Biochemist: The target is a phosphotyrosine protein phosphatase I domain-containing protein from Paenibacillaceae.

Target sequence: MRILFVCTGNTCRSPMAEAFLRELSAERGLRLEVRSAGVSTVDGLPVSRHALQVLENNGIAHKGSSTPASGGLLQWADLVLTMTSSHKQALLRYWPEASGKVHTLKEYASPGQDGAAGELDRHYSERMIAQSLGRGPDDALERRIRELERQLPHPDIADPYGGSYEDYARCAEEIREALSSLLERPEFQAGPSGEGQG

Starting minibinder sequence: SEARDRRSLDTYLIVVASLAVLLVKATRVAEVDKIYSDLQEVGEKLRGLREQAAGSRRLVDEIDEALRKVEELLEKAAAKRRELARAAGQ

This is the structural model for those sequences.
């Protein structure tokens, strides 16, 4: 299975996600091909110093540099996991045909909240459509959006850029927790489903 | 102006793409009905833009492609509506 992580610059969040999943895959004997990319970047930017330090403190050596998201990478991927809802919308603006395989990492890792998260995502799209078609504000829609936003965990993994090592470490822990939950999904279980990962 | 018409076309293309995504994910007849209505509306906006941009062959060709996509999505929405209605009636 081929997995693509996406953030803005591909120098902070998505490189950490790539490195952690590659490590978890090896530990569990999974055959995952993992890459990362950015929606607003150029080729060859170095991974952030704090991101590399977090990985080193977790025993992970990571070599790589930034890569822009592309149609070729989206075609290569079986699953695309973005760090935020904004990243997801940026990808789908240019490559709407990828909609079936593009999800936010936290949303996809937390299927027990799919109903409320799916409703919120639909309402964001409805708001954008209404605005683009020249419709005025819809107070009921805005109230429902705010209600769902309070009800749900923050769906986005916050950008640690410009922050402390501790900000990067908190970001990394959030990523690791989401990846552990992700790997509990059936598509990451070999053969007979239901083999315990204890 | 052609620049203004290009911006409007780009906006409507985003709407069409977003409606395509919503249609793939829709699980309820009510959701499909709303998508269908919005597809009809963006189709009307595209037809109006086509008249406005009649002096630009390139824009007209792109608008016609977008209208074909809207028509394709309307057909898919109608088919999906029938499937969801049948499943709900069982």
């Amino acid at each position: 299975m081929r997995i693509l992580f996406v953030c803005t610059g591909n120098t902070c969040r998505s490189p950490m996600a790539e490195a952690f999943l590659r490590e978890l895959s090896a530990e569990r004997g999974l055959r995952l091909e993992v890459r990362s990319a950015g929606v607003s970047t150029v080729d060859g930017l170095p991974v952030s110093r704090h991101a590399l330090q977090v990985l080193e403190n977790n025993g992970i050596a990571h070599k790589g540099s930034s890569t822009p998201a592309s149609g070729g990478l989206l075609q290569w991927a079986d699953l695309v996991l973005t760090m935020t809802s904004s990243h997801k919308q940026a990808l789908l603006r240019y490559w709407p045909e990828a909609s079936g395989k593009v999800h936010t990492l936290k949303e996809y890792a937390s299927p027990g909240q799919d109903g409320a998260a799916g409703e919120l995502d639909r309402h964001y799209s409805e708001r954008m459509i209404a605005q683009s078609l020249g419709r005025g504000p819809d107070d009921a829609l805005e109230r429902r959006i705010r209600e769902l936003e309070r009800q749900l965990p923050h769906p986005d993994i916050a950008d640690p850029y410009g922050g402390s090592y501790e900000d990067y470490a908190r970001c990394a822990e959030e990523i690791r927790e989401a990846l552990s939950s992700l790997l509990e999904r059936p598509e990451f279980q070999a053969g007979p489903s239901g083999e315990g990962q204890g | 102006s052609e620049a203004r018409d290009r911006r409007s076309l780009d906006t409507y293309l985003i709407v069409v793409a977003s409606l395509a995504v919503l249609l793939v994910k829709a699980t309820r007849v009510a959701e499909v009905d709303k998508i269908y209505s919005d597809l009809q509306e963006v189709g009307e906006k595209l037809r109006g833009l086509r008249e406005q941009a009649a002096g630009s062959r390139r824009l007209v060709d792109e608008i016609d492609e977008a209208l074909r996509k809207v028509e394709e999505l309307l057909e898919k929405a109608a088919a999906k509506r029938r499937e969801l209605a049948r499943a709900a009636g069982q």

Structural biologist: Every structure here, and every gain, loss or lack of change in binding, is computed rather than measured.

Biochemist: In the starting design, our reference, L22 on binder helix 1 rests against target R122 and S125. True or false: with L22I, it no longer binds as well.

Structural biologist: True, it is predicted to bind less well. I22 only grazes target S125 and I129, so branching nearer the backbone probably spoils leucine's fit.

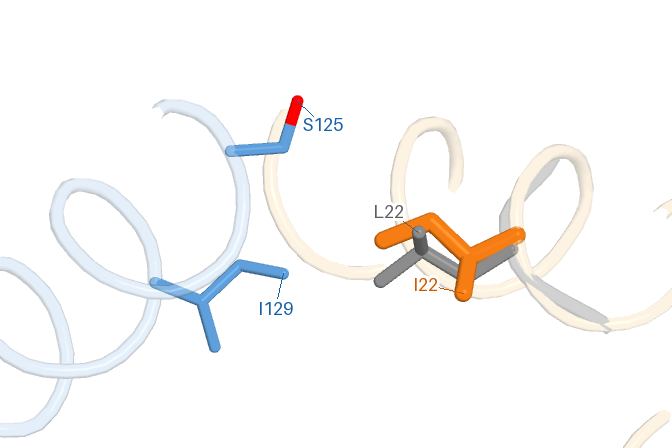
L22I near target S125 and I129, with the old binder overlaid on the new pose, the old side chain gray, the new orange and target residues blue. Throughout, dashed lines are the polar contacts of just the one model drawn; the text counts only contacts that most of the models share.

Biochemist: Binder A17 touches target P96, and binder L19 touches target I129. Would you expect A17L+L19M to destabilise the complex?

Structural biologist: Yes, it is likely destabilised. Both replacements keep the same partners, so the contacts don't explain the loss.

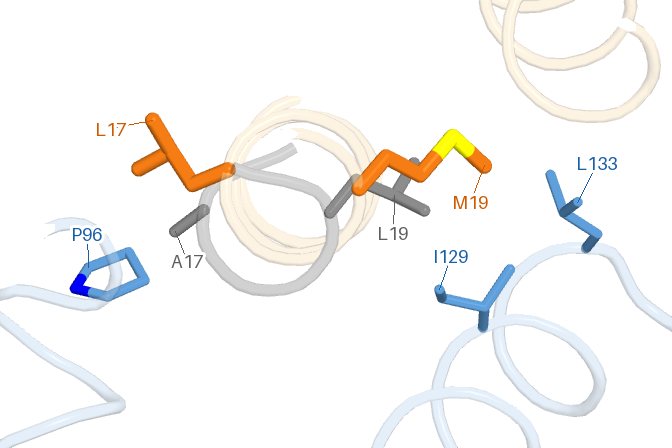
A17L+L19M with target P96, I129 and L133.

Biochemist: On binder helix 2, E41 and K45 meet target L133, and E41 forms a salt bridge with target R135. Would you call E41L+K45L a stronger or weaker binder?

Structural biologist: Neither; predicted binding is comparable. Both leucines merely brush L133 and the bridge disappears, but new helix 1 contacts with target P96 and L133 may compensate.

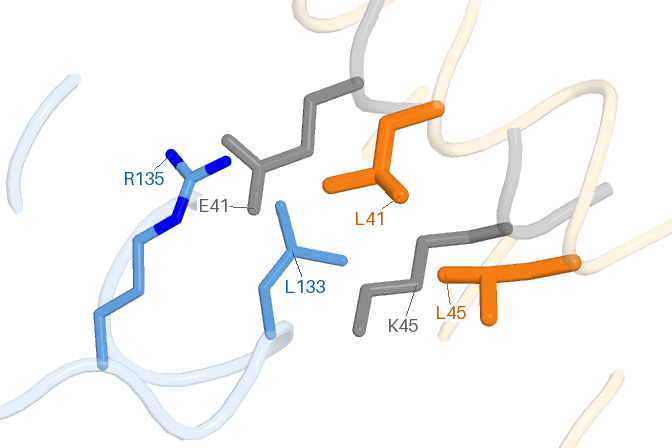
E41L+K45L with target L133 and R135.

Biochemist: Binder I14 lies against target R93 and M128, and binder S18 against target I129. Does I14L+S18V compromise recognition?

Structural biologist: No, modelled recognition is unaffected. L14 keeps only M128, while V18 reaches target S125, M128 and I129, so loss and gain may cancel.

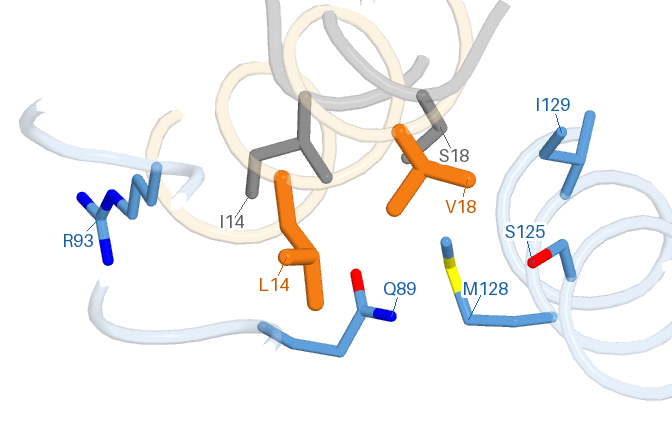
I14L+S18V with target R93, S125, M128 and I129.

Biochemist: Binder V21 touches target S99, while binder V24 has no steady partner. Does V21N+V24L weaken binding?

Structural biologist: No, predicted binding looks unaffected. Neither new residue holds a target contact, suggesting that the S99 contact is dispensable here.

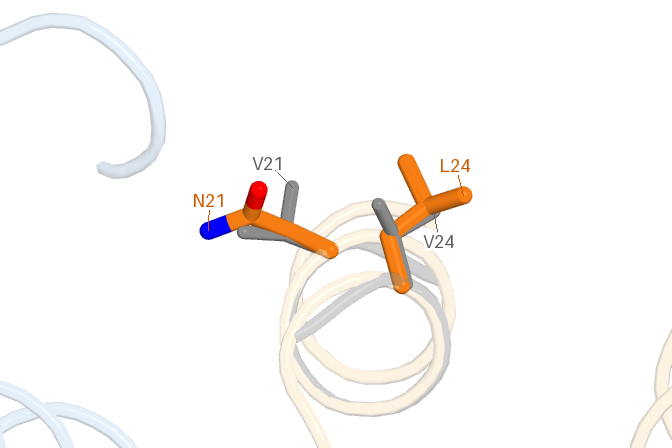
V21N+V24L, with the old binder overlaid on the new pose and no target residue close enough to draw.

Biochemist: Would L22E+K45Y strengthen the grip? It replaces the binder's leucine beside target R122 and S125, and its lysine beside target L133.

Structural biologist: No, the predicted grip is far weaker, and no reliable bound arrangement emerges. Putting a charge where leucine packs may be costly, even near an arginine, but the tyrosine could also contribute.

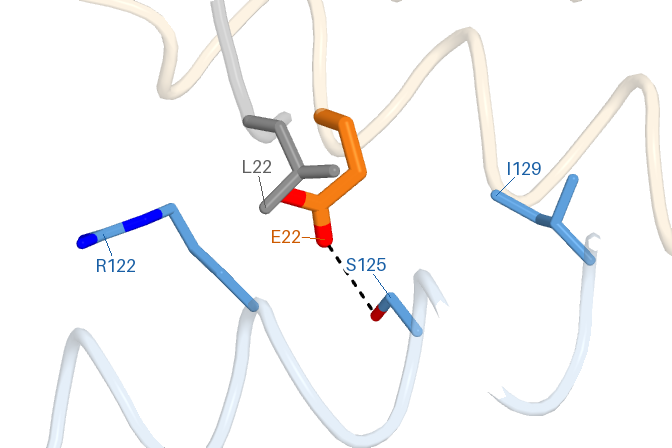
L22E with target R122, S125 and I129.

Biochemist: E31 on binder helix 2 pairs with the positive charge of target R122. True or false: with E31S, the design binds less well than the reference.

Structural biologist: False; it is expected to bind just as well. Serine makes no lasting target contact, so the salt bridge probably adds little, as is common when water competes for the charges.

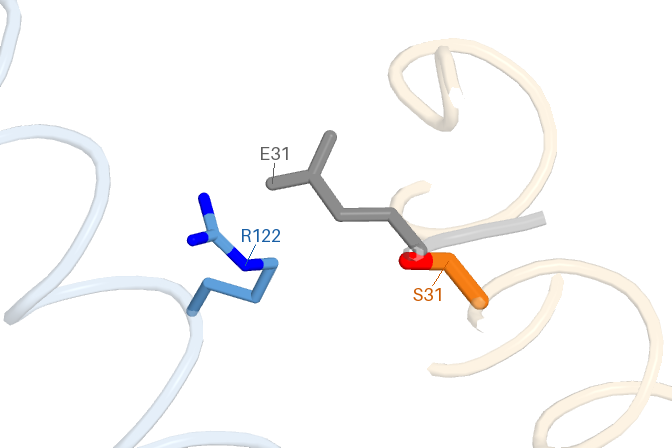
E31S with target R122.

Biochemist: Back to binder I14, against target R93 and M128, and binder S18, against target I129. Would you expect I14N+S18A to destabilise the complex?

Structural biologist: No, it is likely stabilised, and this becomes the reference. N14 hydrogen-bonds to R93 while keeping M128, and A18 keeps I129. R93 also gains a salt bridge with binder D10 and packing from binder L13 and A17, although binder E31 and K45 lose their contacts. The network around R93 may explain the gain, as may alanine's preference for helices; the two mutations can't be separated here.

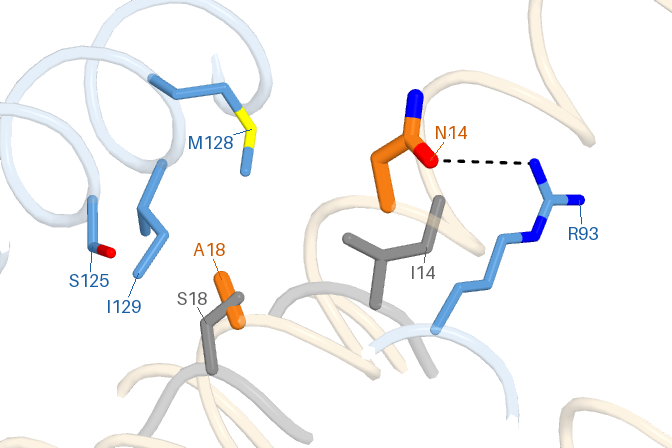
I14N+S18A with target R93, S125, M128 and I129.

Biochemist: V42 on binder helix 2 sits against target L133. Would V42W make a stronger or weaker binder?

Structural biologist: Weaker, by prediction. W42 still meets L133, but helix 1 contacts shift: among other changes, binder V15 loses target I129 and binder A17 trades target R93 for L92. The bulky ring may nudge the binder out of position.

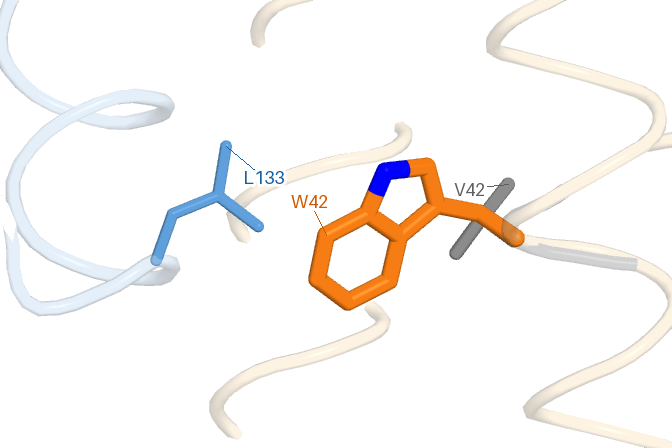
V42W with target L133, the old binder overlaid on the new pose.

Biochemist: Binder N14 hydrogen-bonds to target R93 and touches M128, while binder V15 covers target I129. Does N14Q+V15N compromise recognition?

Structural biologist: Yes, modelled recognition suffers. Q14 only skims R93 and M128. N15 keeps I129 and hydrogen-bonds to target S132, but binder T11 loses S132 and binder L13 loses R93. The longer amide may fit poorly, or the polar asparagine may suit I129 less than valine does.

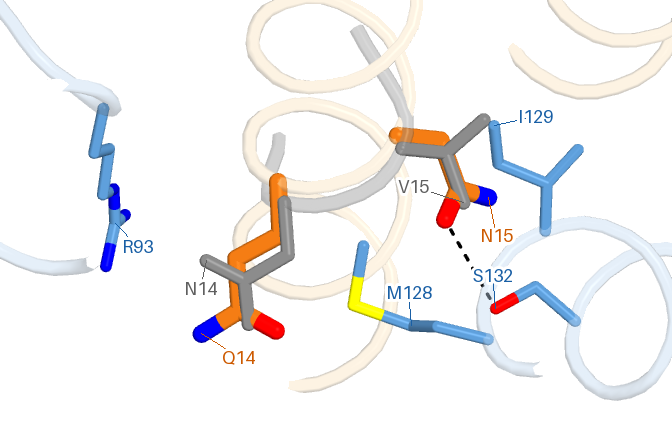
N14Q+V15N with target R93, M128, I129 and S132.

Biochemist: Binder V15 meets target I129, and binder L22 meets target R122 and S125. Does V15F+L22Y weaken binding?

Structural biologist: Yes, predicted binding falls sharply, leaving no trustworthy pose from which to read contacts. One or both rings may be too large for this closely fitted helix face.

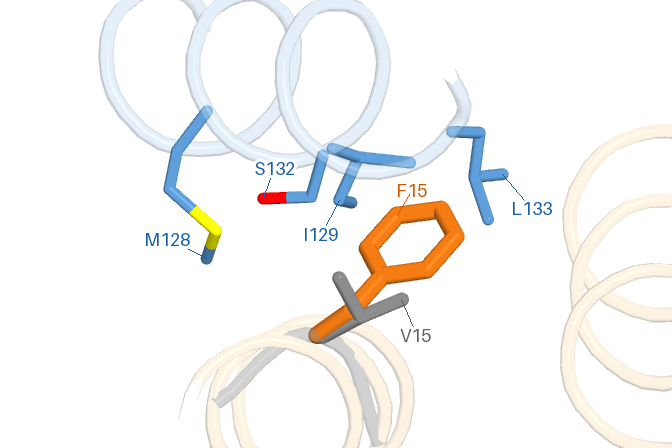
V15F, overlaid on the earlier design's pose, with target M128, I129, S132 and L133.

Biochemist: Would N14Y strengthen the grip, replacing the binder amide that hydrogen-bonds to target R93 and lies against M128?

Structural biologist: No, it weakens the computed grip. Tyrosine touches both residues, but the hydrogen bond goes, along with R93's contacts to binder D10 and L13. This single mutation suggests that asparagine helps organise that network.

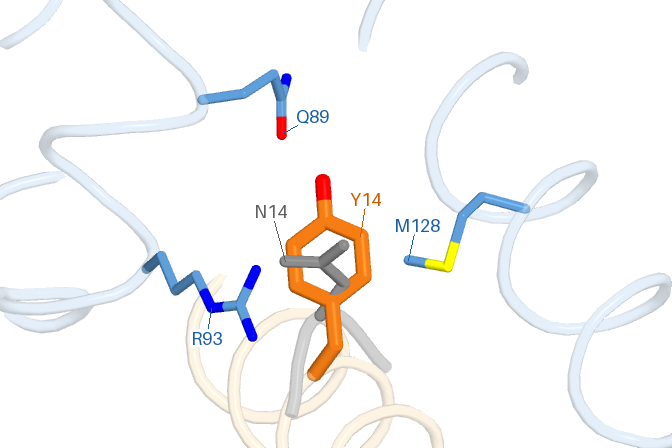
N14Y with target Q89, R93 and M128.

Biochemist: Binder E41 touches target L133 and bridges to R135. True or false: with E41I, the design no longer binds as well as the reference.

Structural biologist: False; predicted binding is about the same. I41 keeps L133, and binder D38 gains contacts with target I129 and L133. Again, this salt bridge seems replaceable.

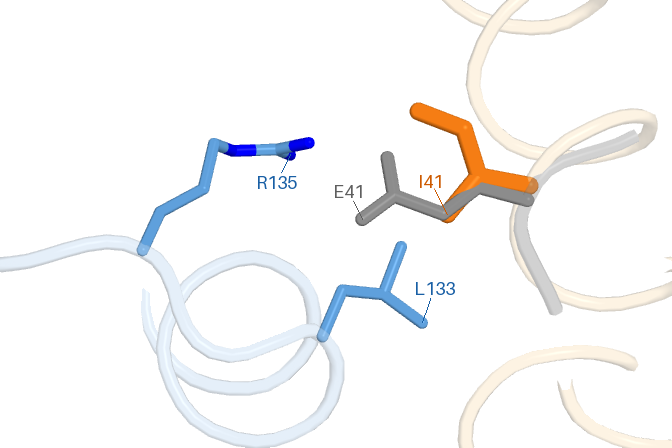
E41I with target L133 and R135.

Biochemist: In the reference, A20 on binder helix 1 touches target P96. Would you expect A20H to destabilise the complex?

Structural biologist: No, the complex is likely stabilised, and A20H joins the reference. Histidine spans target P96 and E97, while binder N14 adds packing against target R93. A polar ring plausibly suits a proline surface beside an acidic side chain.

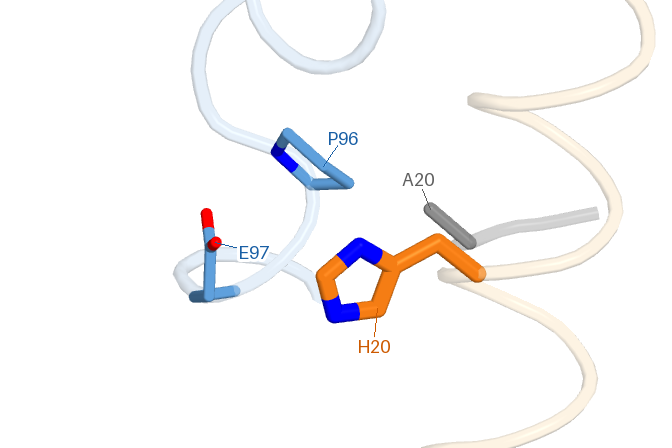
A20H with target P96 and E97.

Biochemist: One helical turn along, binder V24 just brushes target S99. Would you call V24I a stronger or weaker binder?

Structural biologist: Stronger, as predicted from its structure, so it also joins the reference. I24 settles against target E97, probably thanks to its extra carbon. Leucine finds no partner here in V21N+V24L, but both its shape and its neighbours differ.

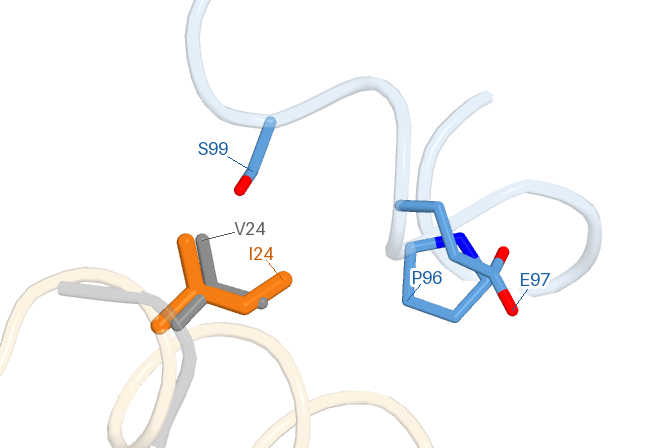
V24I with target P96, E97 and S99.

Biochemist: Binder L13 now makes only glancing contact with target R93. Does L13Q compromise recognition?

Structural biologist: No, predicted recognition is unaffected, and the reference stands. Q13 hydrogen-bonds to R93, which perhaps gains little because binder D10 and N14 already engage it.

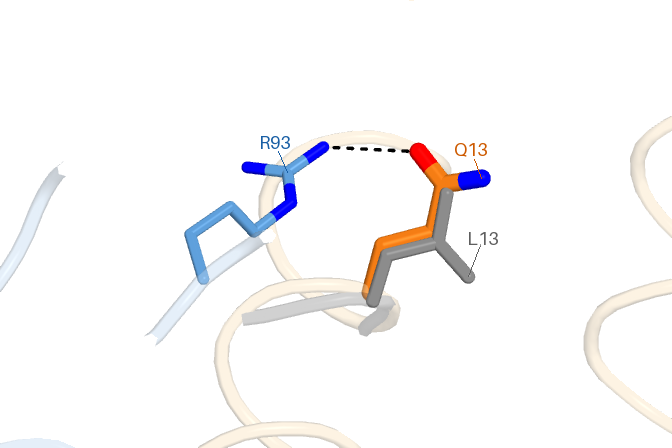
L13Q with target R93.

Biochemist: Which design is best overall?

Structural biologist: I14N+S18A+A20H+V24I, which is predicted to bind far better than the start, with a confidently modelled interface.

Its sequence is: SEARDRRSLDTYLNVVAALHVLLIKATRVAEVDKIYSDLQEVGEKLRGLREQAAGSRRLVDEIDEALRKVEELLEKAAAKRRELARAAGQ

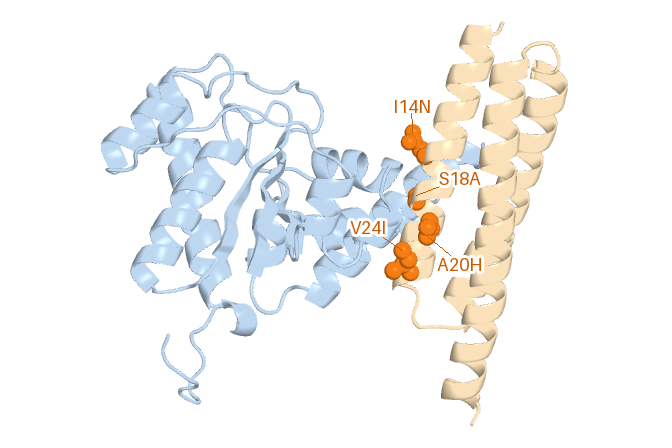
The final complex, with the target pale blue, the binder pale orange and side chains that differ from the start as orange spheres.

Biochemist: What does this target want from a binder?

Structural biologist: The predictions favor a closely fitted helix 1. Around target R93, they favor binder N14 supported by an acidic D10. Along target I129, they favor modest nonpolar side chains, binder V15, A18 and L19, with binder L22 against target R122 and S125. Near target P96 and E97, extra reach helps, through histidine at binder position 20 and isoleucine at 24.

Helix 2 covers target L133 with binder E41 and V42, and pairs binder D38 and E41 with R135 in a target loop, though the charges at binder positions 31, 41 and 45 appear optional. The predictions argue against aromatic bulk at binder positions 14 and 42, isoleucine at 22, and the pairs A17L+L19M and N14Q+V15N. They argue most strongly against L22E+K45Y and V15F+L22Y, which both remove L22.